A histidine in a loop, flanked by strands rich in hydrophobic side chains, marked this site on NPC intracellular cholesterol transporter 2 from Centruroides.

Target sequence: MGKHINYLLGFFTFIFIFTWINAESPTAIPCRGSSQSARNVTIDVSGCTNTTRCPLIRGSSHIVTVSFIPTKNSSSNVNRRIYGVFHGLPIPYGRSEKICENARDEFNSTCKETKGLIADRKYTYNSVFPVQPFFPSLALNVRYQFTDGKNPIVCVELPVQIVSRH

Starting 84-residue minibinder: SFKKIREKLEAVKGLSPEEQEKRLKEIKEELKKMEQQNGSNLAIMVKDLLDKVLKASSEEKYNRAMKAALDLVAKYAKEEEAAQ

Here is the predicted structure of the unmutated complex.
């Protein structure tokens, strides 16, 4: 009789520990005034331990990971644009780049191999985000936007703080 | 230097609309030269904000873009001074 209760308690404890280990991703903020054709959008930045604002160290590079589930098939020409959102204004950062060589579905196939995003599959996209060494100490939102032509797929923002190394 | 850019942007206040446009275009060209000389992403960002000022279709859009440009330039100028 006591062993059956112990199994239930152990099972709930194990689940709770599992969920804590997987809950380190920063909270994604939907872009204001933008539609999306994706669900379960998350954004994670390497070295982010603060759910309010991720520290970005000037003169270093960070790995940014965006996960999402598209609701429609796309072409293979999905573009990524990065913006710094400052005073409510999206300011372009870097060049537009295609995502399909670096976006992998849950079967480890790239968007390029499948000739586009496939609806209802989970994708993970990774990119390197370099921070200029003399960038001012600013608080702003970094926006990642994925589009297929004029069709929006993902628009997500992450609050960041530019900081110095120690 | 961004200290001089800040001073030039602050001096745009109180000028006629025609003088403001002329001065902003001059500052934008100066930022383009800075971008070409050292590849500064910050010069690119300020230049984009000045493009937004020049293209503003309303006073609210003008003021927001100008405030963003001034704030960004002022913060960078402080970093330059601290590094000297």
């Amino acid at each position: 009789m006591g062993k059956h209760i112990n199994y239930l308690l152990g099972f709930f404890t194990f689940i709770f520990i599992f969920t804590w280990i997987n809950a380190e991703s920063p909270t994604a903020i939907p872009c204001r005034g933008s539609s999306q054709s994706a669900r379960n959008v998350t954004i994670d930045v390497s070295g982010c331990t603060n759910t309010t604002r991720c520290p970005l160290i000037r003169g270093s590079s960070h790995i940014v990971t965006v996960s999402f589930i598209p609701t429609k098939n796309s072409s293979s020409n999905v573009n990524r644009r990065i913006y710094g959102v400052f005073h409510g204004l999206p300011i372009p950062y870097g060049r537009s780049e295609k995502i399909c060589e670096n976006a992998r579905d849950e079967f480890n196939s790239t968007c390029k191999e499948t000739k586009g995003l496939i609806a209802d599959r989970k994708y993970t996209y990774n990119s390197v985000f370099p921070v200029q060494p003399f960038f001012p100490s600013l608080a702003l939102n970094v926006r990642y936007q994925f589009t297929d032509g004029k069709n929006p797929i993902v628009c997500v923002e992450l609050p960041v703080q530019i900081v110095s190394r120690h | 230097s961004f200290k001089k850019i800040r001073e030039k942007l602050e001096a745009v206040k109180g000028l006629s609309p025609e003088e403001q446009e002329k001065r902003l275009k001059e500052i934008k060209e100066e930022l383009k030269k800075m971008e070409q000389q050292n590849g500064s992403n910050l010069a690119i960002m300020v230049k984009d904000l000045l493009d937004k000022v020049l293209k503003a279709s309303s006073e609210e859009k003008y003021n927001r873009a100008m405030k963003a440009a001034l704030d960004l330039v002022a913060k960078y100028a402080k970093e330059e001074e601290a590094a000297q």

Nothing was measured in a lab: the structures and the effect of every swap were computer predictions. The binder's third and fourth helices faced the target's Phe86 to Tyr93 stretch, including that histidine, His87, and its Gln132 to Leu138 loop. Each step altered the binder and was compared with the parent sequence, meaning the best design up to then.

With p.Ala68Gly in place, predicted binding fell sharply. Ala68, on the binder's fourth helix, had rested against target His87, whereas the glycine variant could not be placed reliably on the target. Glycine removes a methyl group and tends to loosen helices, and either could have contributed.

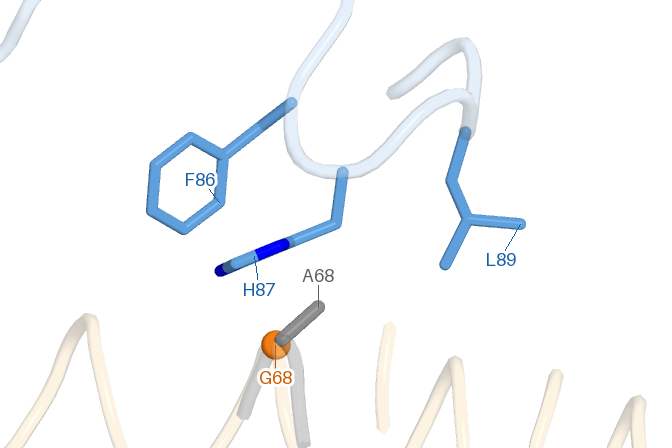
The p.Ala68Gly swap, with the old side chain in gray, the new residue in orange, and target Phe86, His87 and Leu89 in blue. Each close-up shows one of several predicted models, with close polar atoms joined by dashes; some don't hold up in repeat predictions, and the text doesn't count them.

Evaluating p.Asn41Leu suggested poorer predicted binding. On the third helix, asparagine had leaned on target Tyr93 and Gln132. Leucine kept both, reached target Phe135 and added a backbone hydrogen bond to Gln132, so the contacts did not explain the loss.

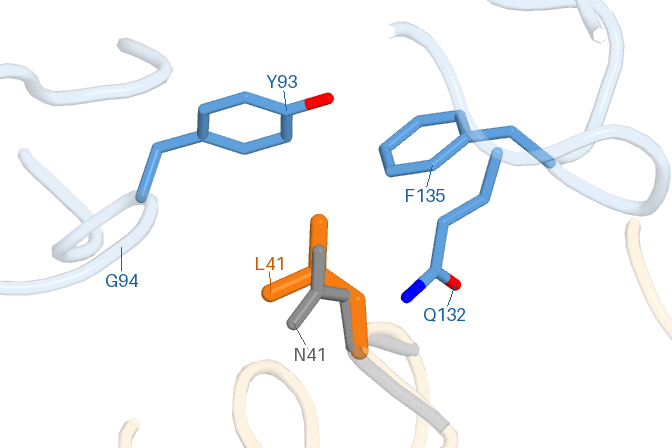
The p.Asn41Leu swap beside target Tyr93, Gly94, Gln132 and Phe135.

The p.Tyr76Phe swap seemed to enhance modelled affinity greatly, and this variant became the parent sequence. The fourth-helix tyrosine had touched target Phe134 and Pro136, while phenylalanine kept only Pro136. Binder Leu42 shifted from target Pro136 to Phe135, and binder Ala83 met target Phe134. Shedding the hydroxyl may have let the ring settle more comfortably against this nonpolar loop.

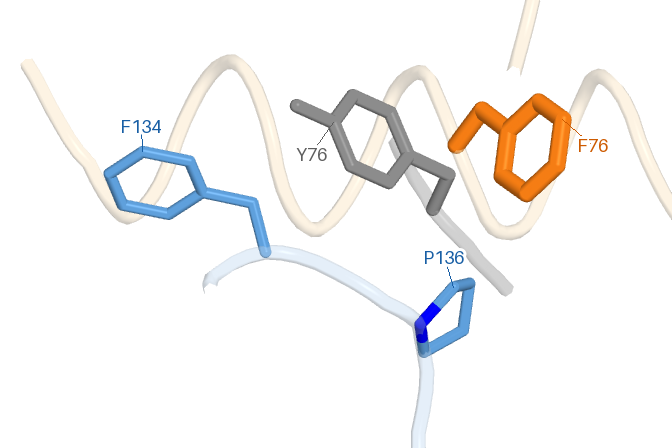
The p.Tyr76Phe swap next to target Phe134 and Pro136.

The p.Asn41Leu/p.Lys75Ala variant was predicted to engage the target more strongly than the parent sequence did, and both swaps were carried forward. Binder Asn41 had by now only grazed target Gln132, whereas leucine lay against both Tyr93 and Gln132. On the fourth helix, Lys75 had contacted target Pro136 and Leu138, and alanine retained Pro136. Less polar side chains plausibly suited these surfaces. Still, leucine alone had hurt in the earlier background, and neither swap was isolated in this one, so the credit could not be assigned.

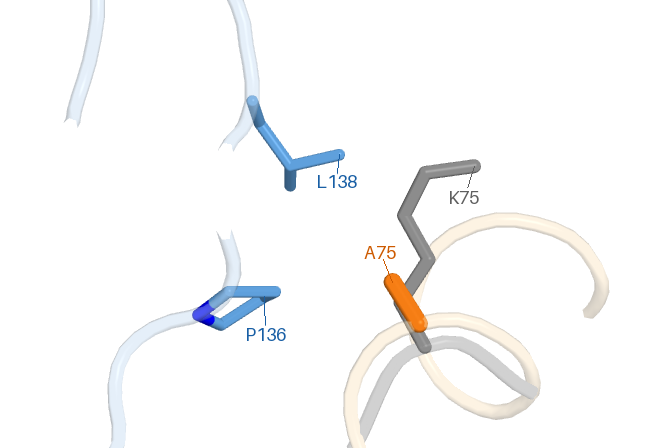
The p.Lys75Ala swap with target Pro136 and Leu138.

Modelling suggested that, upon p.Met45Pro, the binder lost affinity. The third-helix methionine had spanned target Ile91, Tyr93 and Phe135, but proline scarcely reached Ile91. Binder Leu41, Asp48 and Leu72 also let go of target Tyr93, Pro92 and Phe86, respectively. Proline probably both underfilled the hydrophobic patch and distorted the helix.

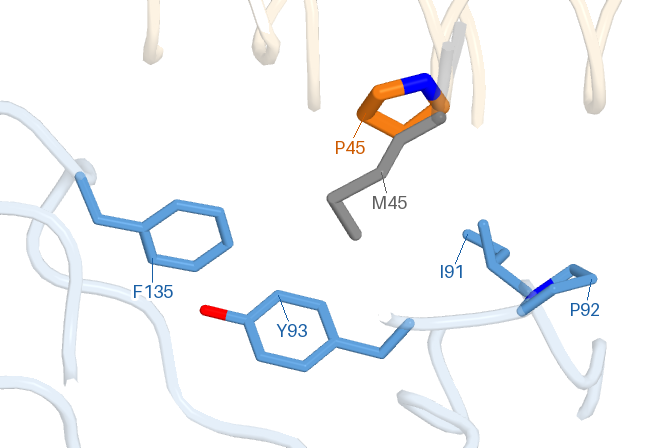
The p.Met45Pro swap among target Ile91, Pro92, Tyr93 and Phe135.

With p.Lys52His/p.Ala68Gly in place, computed binding dropped steeply. On the third helix, histidine preserved the lysine's hydrogen bond to the backbone of target Pro90. Glycine only brushed target Phe86 and His87, where alanine had sat against His87. Binder Arg64 moved from target Leu89 to His87, and binder Leu41 lost target Tyr93. This step alone could not divide the blame.

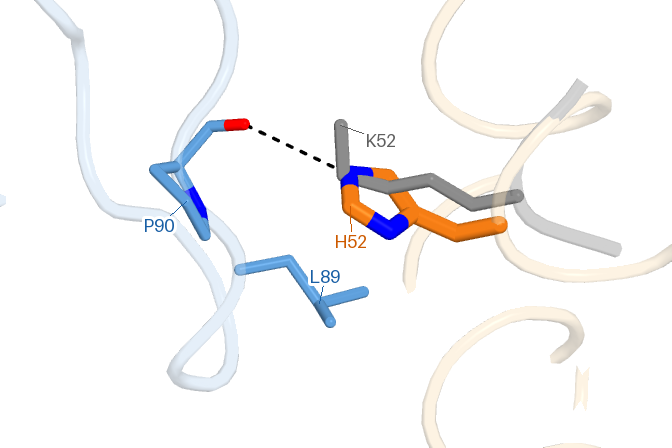
The p.Lys52His swap near target Leu89 and Pro90.

Evaluating p.Ala68Gly alone, now in the updated parent sequence, suggested poorer predicted binding. The alanine's packing against target His87 gave way to a glancing touch on Phe86 and His87, and binder Lys67 lost His87 too. Glycine had now hurt in both backgrounds, consistent with alanine supporting the helix where it met the histidine.

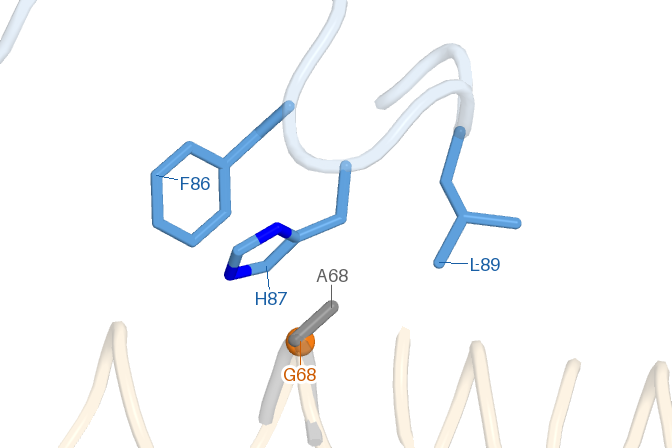
The p.Ala68Gly swap facing target Phe86, His87 and Leu89.

The p.Lys52His/p.Lys61Leu pair seemed to diminish modelled affinity. This time histidine lost the hydrogen bond to the target's Pro90 backbone and merely skimmed Leu89 and Pro90. Position 61, on the fourth helix, made no lasting target contact with either side chain. Binder Leu42 left target Phe135, and binder Arg64 traded target Leu89 for His87. Those changes may have mattered, though either swap could have caused them.

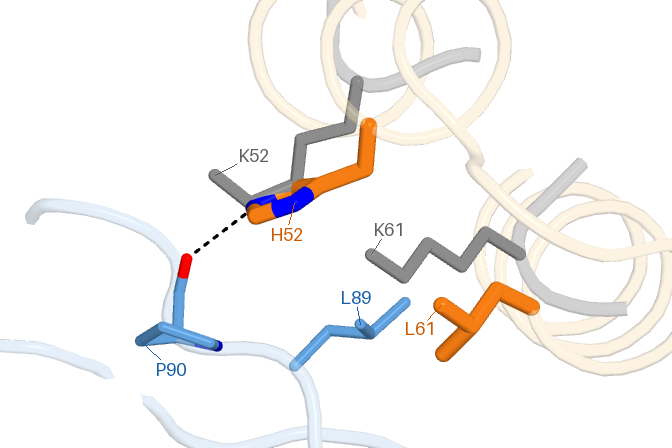
The p.Lys52His/p.Lys61Leu swaps, shown with target Leu89 and Pro90.

The p.Val73Ala variant was predicted to engage the target about as strongly as the parent sequence did, and it was not kept. Neither residue at this fourth-helix position touched the target consistently, which probably explained why trimming it mattered little.

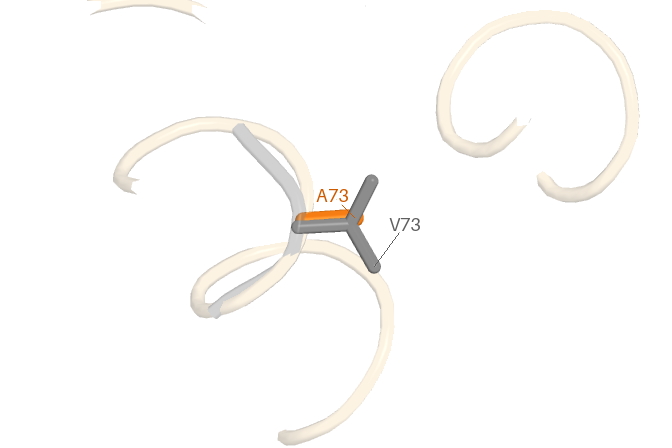
The p.Val73Ala swap, with no target residue near enough to draw.

Modelling suggested that, upon p.Ala65Pro/p.Asp71Glu, the binder lost a great deal of affinity. Both positions lay on the fourth helix. Proline pressed on target Leu89, which alanine had hardly reached. Glutamate kept the aspartate's contact with target Phe86 and hydrogen bond to His87, and also packed against His87. Binder Ala68 gained target Phe86, while binder Lys67 lost His87. The contacts poorly explained so large a drop; helix strain from proline was plausible, but the longer acid could not be cleared.

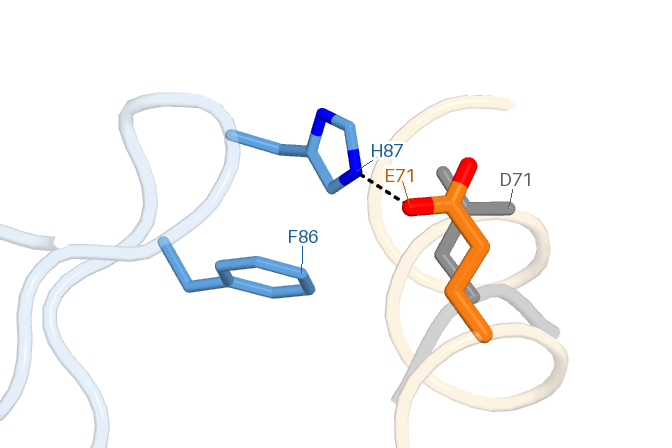
The p.Asp71Glu swap beside target Phe86 and His87.

With p.Leu42Gln/p.Arg64Lys in place, predicted binding stayed roughly level, and the parent sequence stood. On the third helix, glutamine gave up the leucine's contact with target Phe135 and just grazed Pro133. On the fourth, lysine held target Leu89 as arginine had, adding Gly88. Binder Phe76 picked up target Phe135, and binder Asp71 packed against target His87 as binder Lys67 withdrew. Gains and losses may have cancelled.

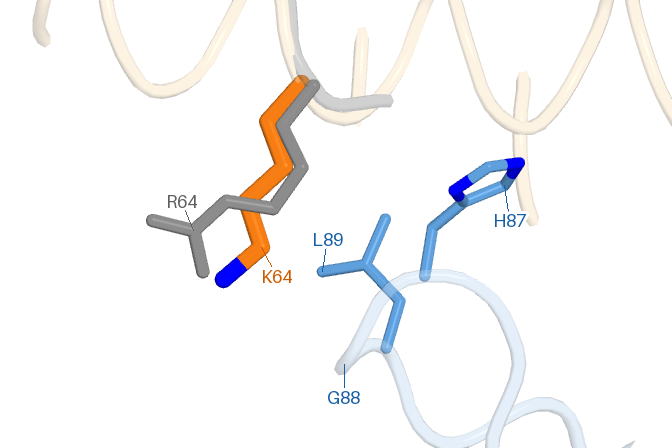
The p.Arg64Lys swap alongside target His87, Gly88 and Leu89.

Evaluating p.Asp48Gly/p.Leu72Val suggested much poorer predicted binding. The third-helix aspartate had rested on target Pro92, which glycine hardly touched. On the fourth helix, valine kept the leucine's contact with target Phe86, while binder Lys67 lost target His87. Both replacements were smaller and less suited to a helix, so either might have undermined the binding face.

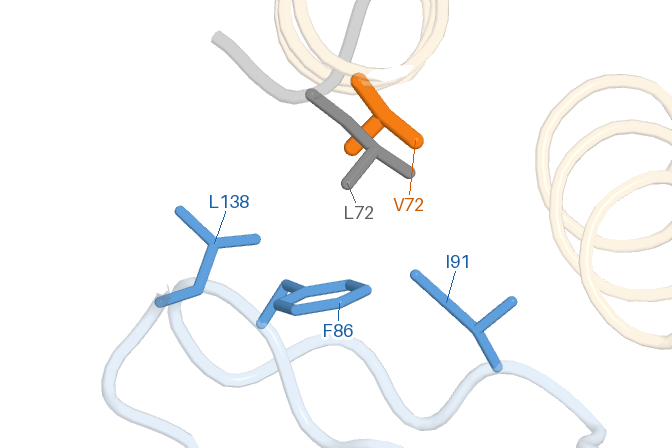
The p.Leu72Val swap with target Phe86, Ile91 and Leu138.

On its own, p.Lys52His seemed to diminish computed affinity. Both residues hydrogen-bonded to the backbone of target Pro90, so the contacts offered no explanation. Lysine's reach and steadier positive charge may have made it the better partner for a backbone carbonyl.

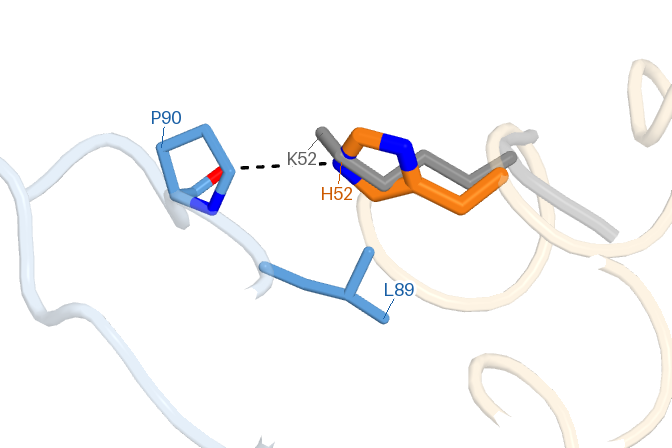
The p.Lys52His swap next to target Leu89 and Pro90.

The p.Lys22Arg variant was expected from modelling to engage the target about as strongly as the parent sequence did, and it was not adopted. This second-helix swap conserved the charge, and neither side chain had a persistent target contact.

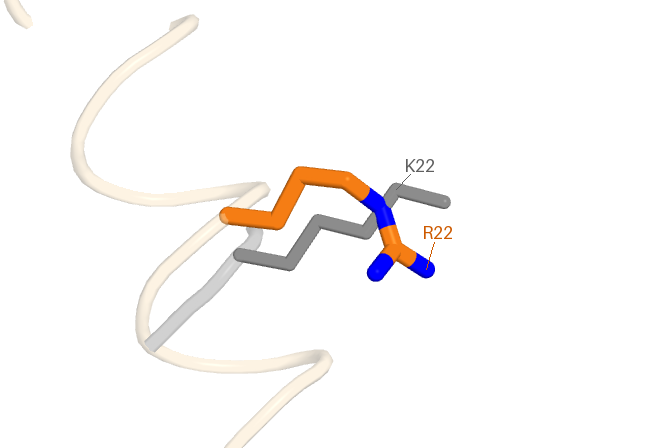
The p.Lys22Arg swap, with no target residue close enough to show.

Modelling suggested that, upon p.Ala65Val/p.Leu72Tyr, the binder lost affinity heavily. On the fourth helix, valine lost the alanine's faint touch on target Leu89, while tyrosine kept the leucine's contact with target Phe86 and added Ile91 and Leu138. Binder Glu79 gained target Phe134, but binder Arg64 and Lys67 came off target Leu89 and His87, respectively. The bulky ring, the branched valine or both may have displaced the helix.

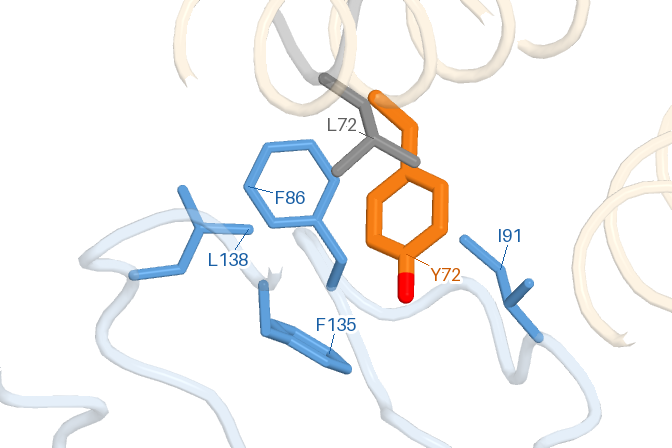
The p.Leu72Tyr swap among target Phe86, Ile91, Phe135 and Leu138.

The best design overall carried p.Asn41Leu/p.Lys75Ala/p.Tyr76Phe. It was predicted to bind far better than the starting design, with a confidently modelled interface.

Final sequence: SFKKIREKLEAVKGLSPEEQEKRLKEIKEELKKMEQQNGSLLAIMVKDLLDKVLKASSEEKYNRAMKAALDLVAAFAKEEEAAQ

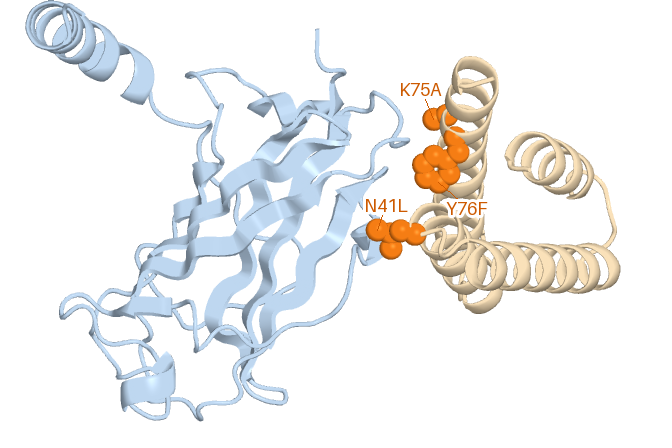
The final complex, with the target in pale blue, the binder in pale orange and the side chains changed from the start as orange spheres.

The predictions favored a largely nonpolar binder face with a few polar anchors. Against target Pro136, they preferred phenylalanine to tyrosine at binder position 76, the clearest single gain. Binder Ala75 on that same proline and Leu41 on target Tyr93 and Gln132 were favored as a pair. The hydrophobic center used binder Met45 across target Ile91, Tyr93 and Phe135, binder Leu49 on Ile91 and binder Leu72 on target Phe86. Target His87 was met by the binder's small Ala68 and hydrogen-bonding Asp71. The target's Pro90 backbone was better served by lysine than histidine at binder position 52, and binder Glu79 formed a salt bridge with target Arg58.

The swaps tried at binder positions 22 and 73, and at 42 and 64 together, were tolerated. The predictions argued against glycine at 68 and proline at 45, and every variant that put either residue into the contacting helices fared worse. Resizing binder Leu72 also looked risky, although it was only tried alongside other swaps.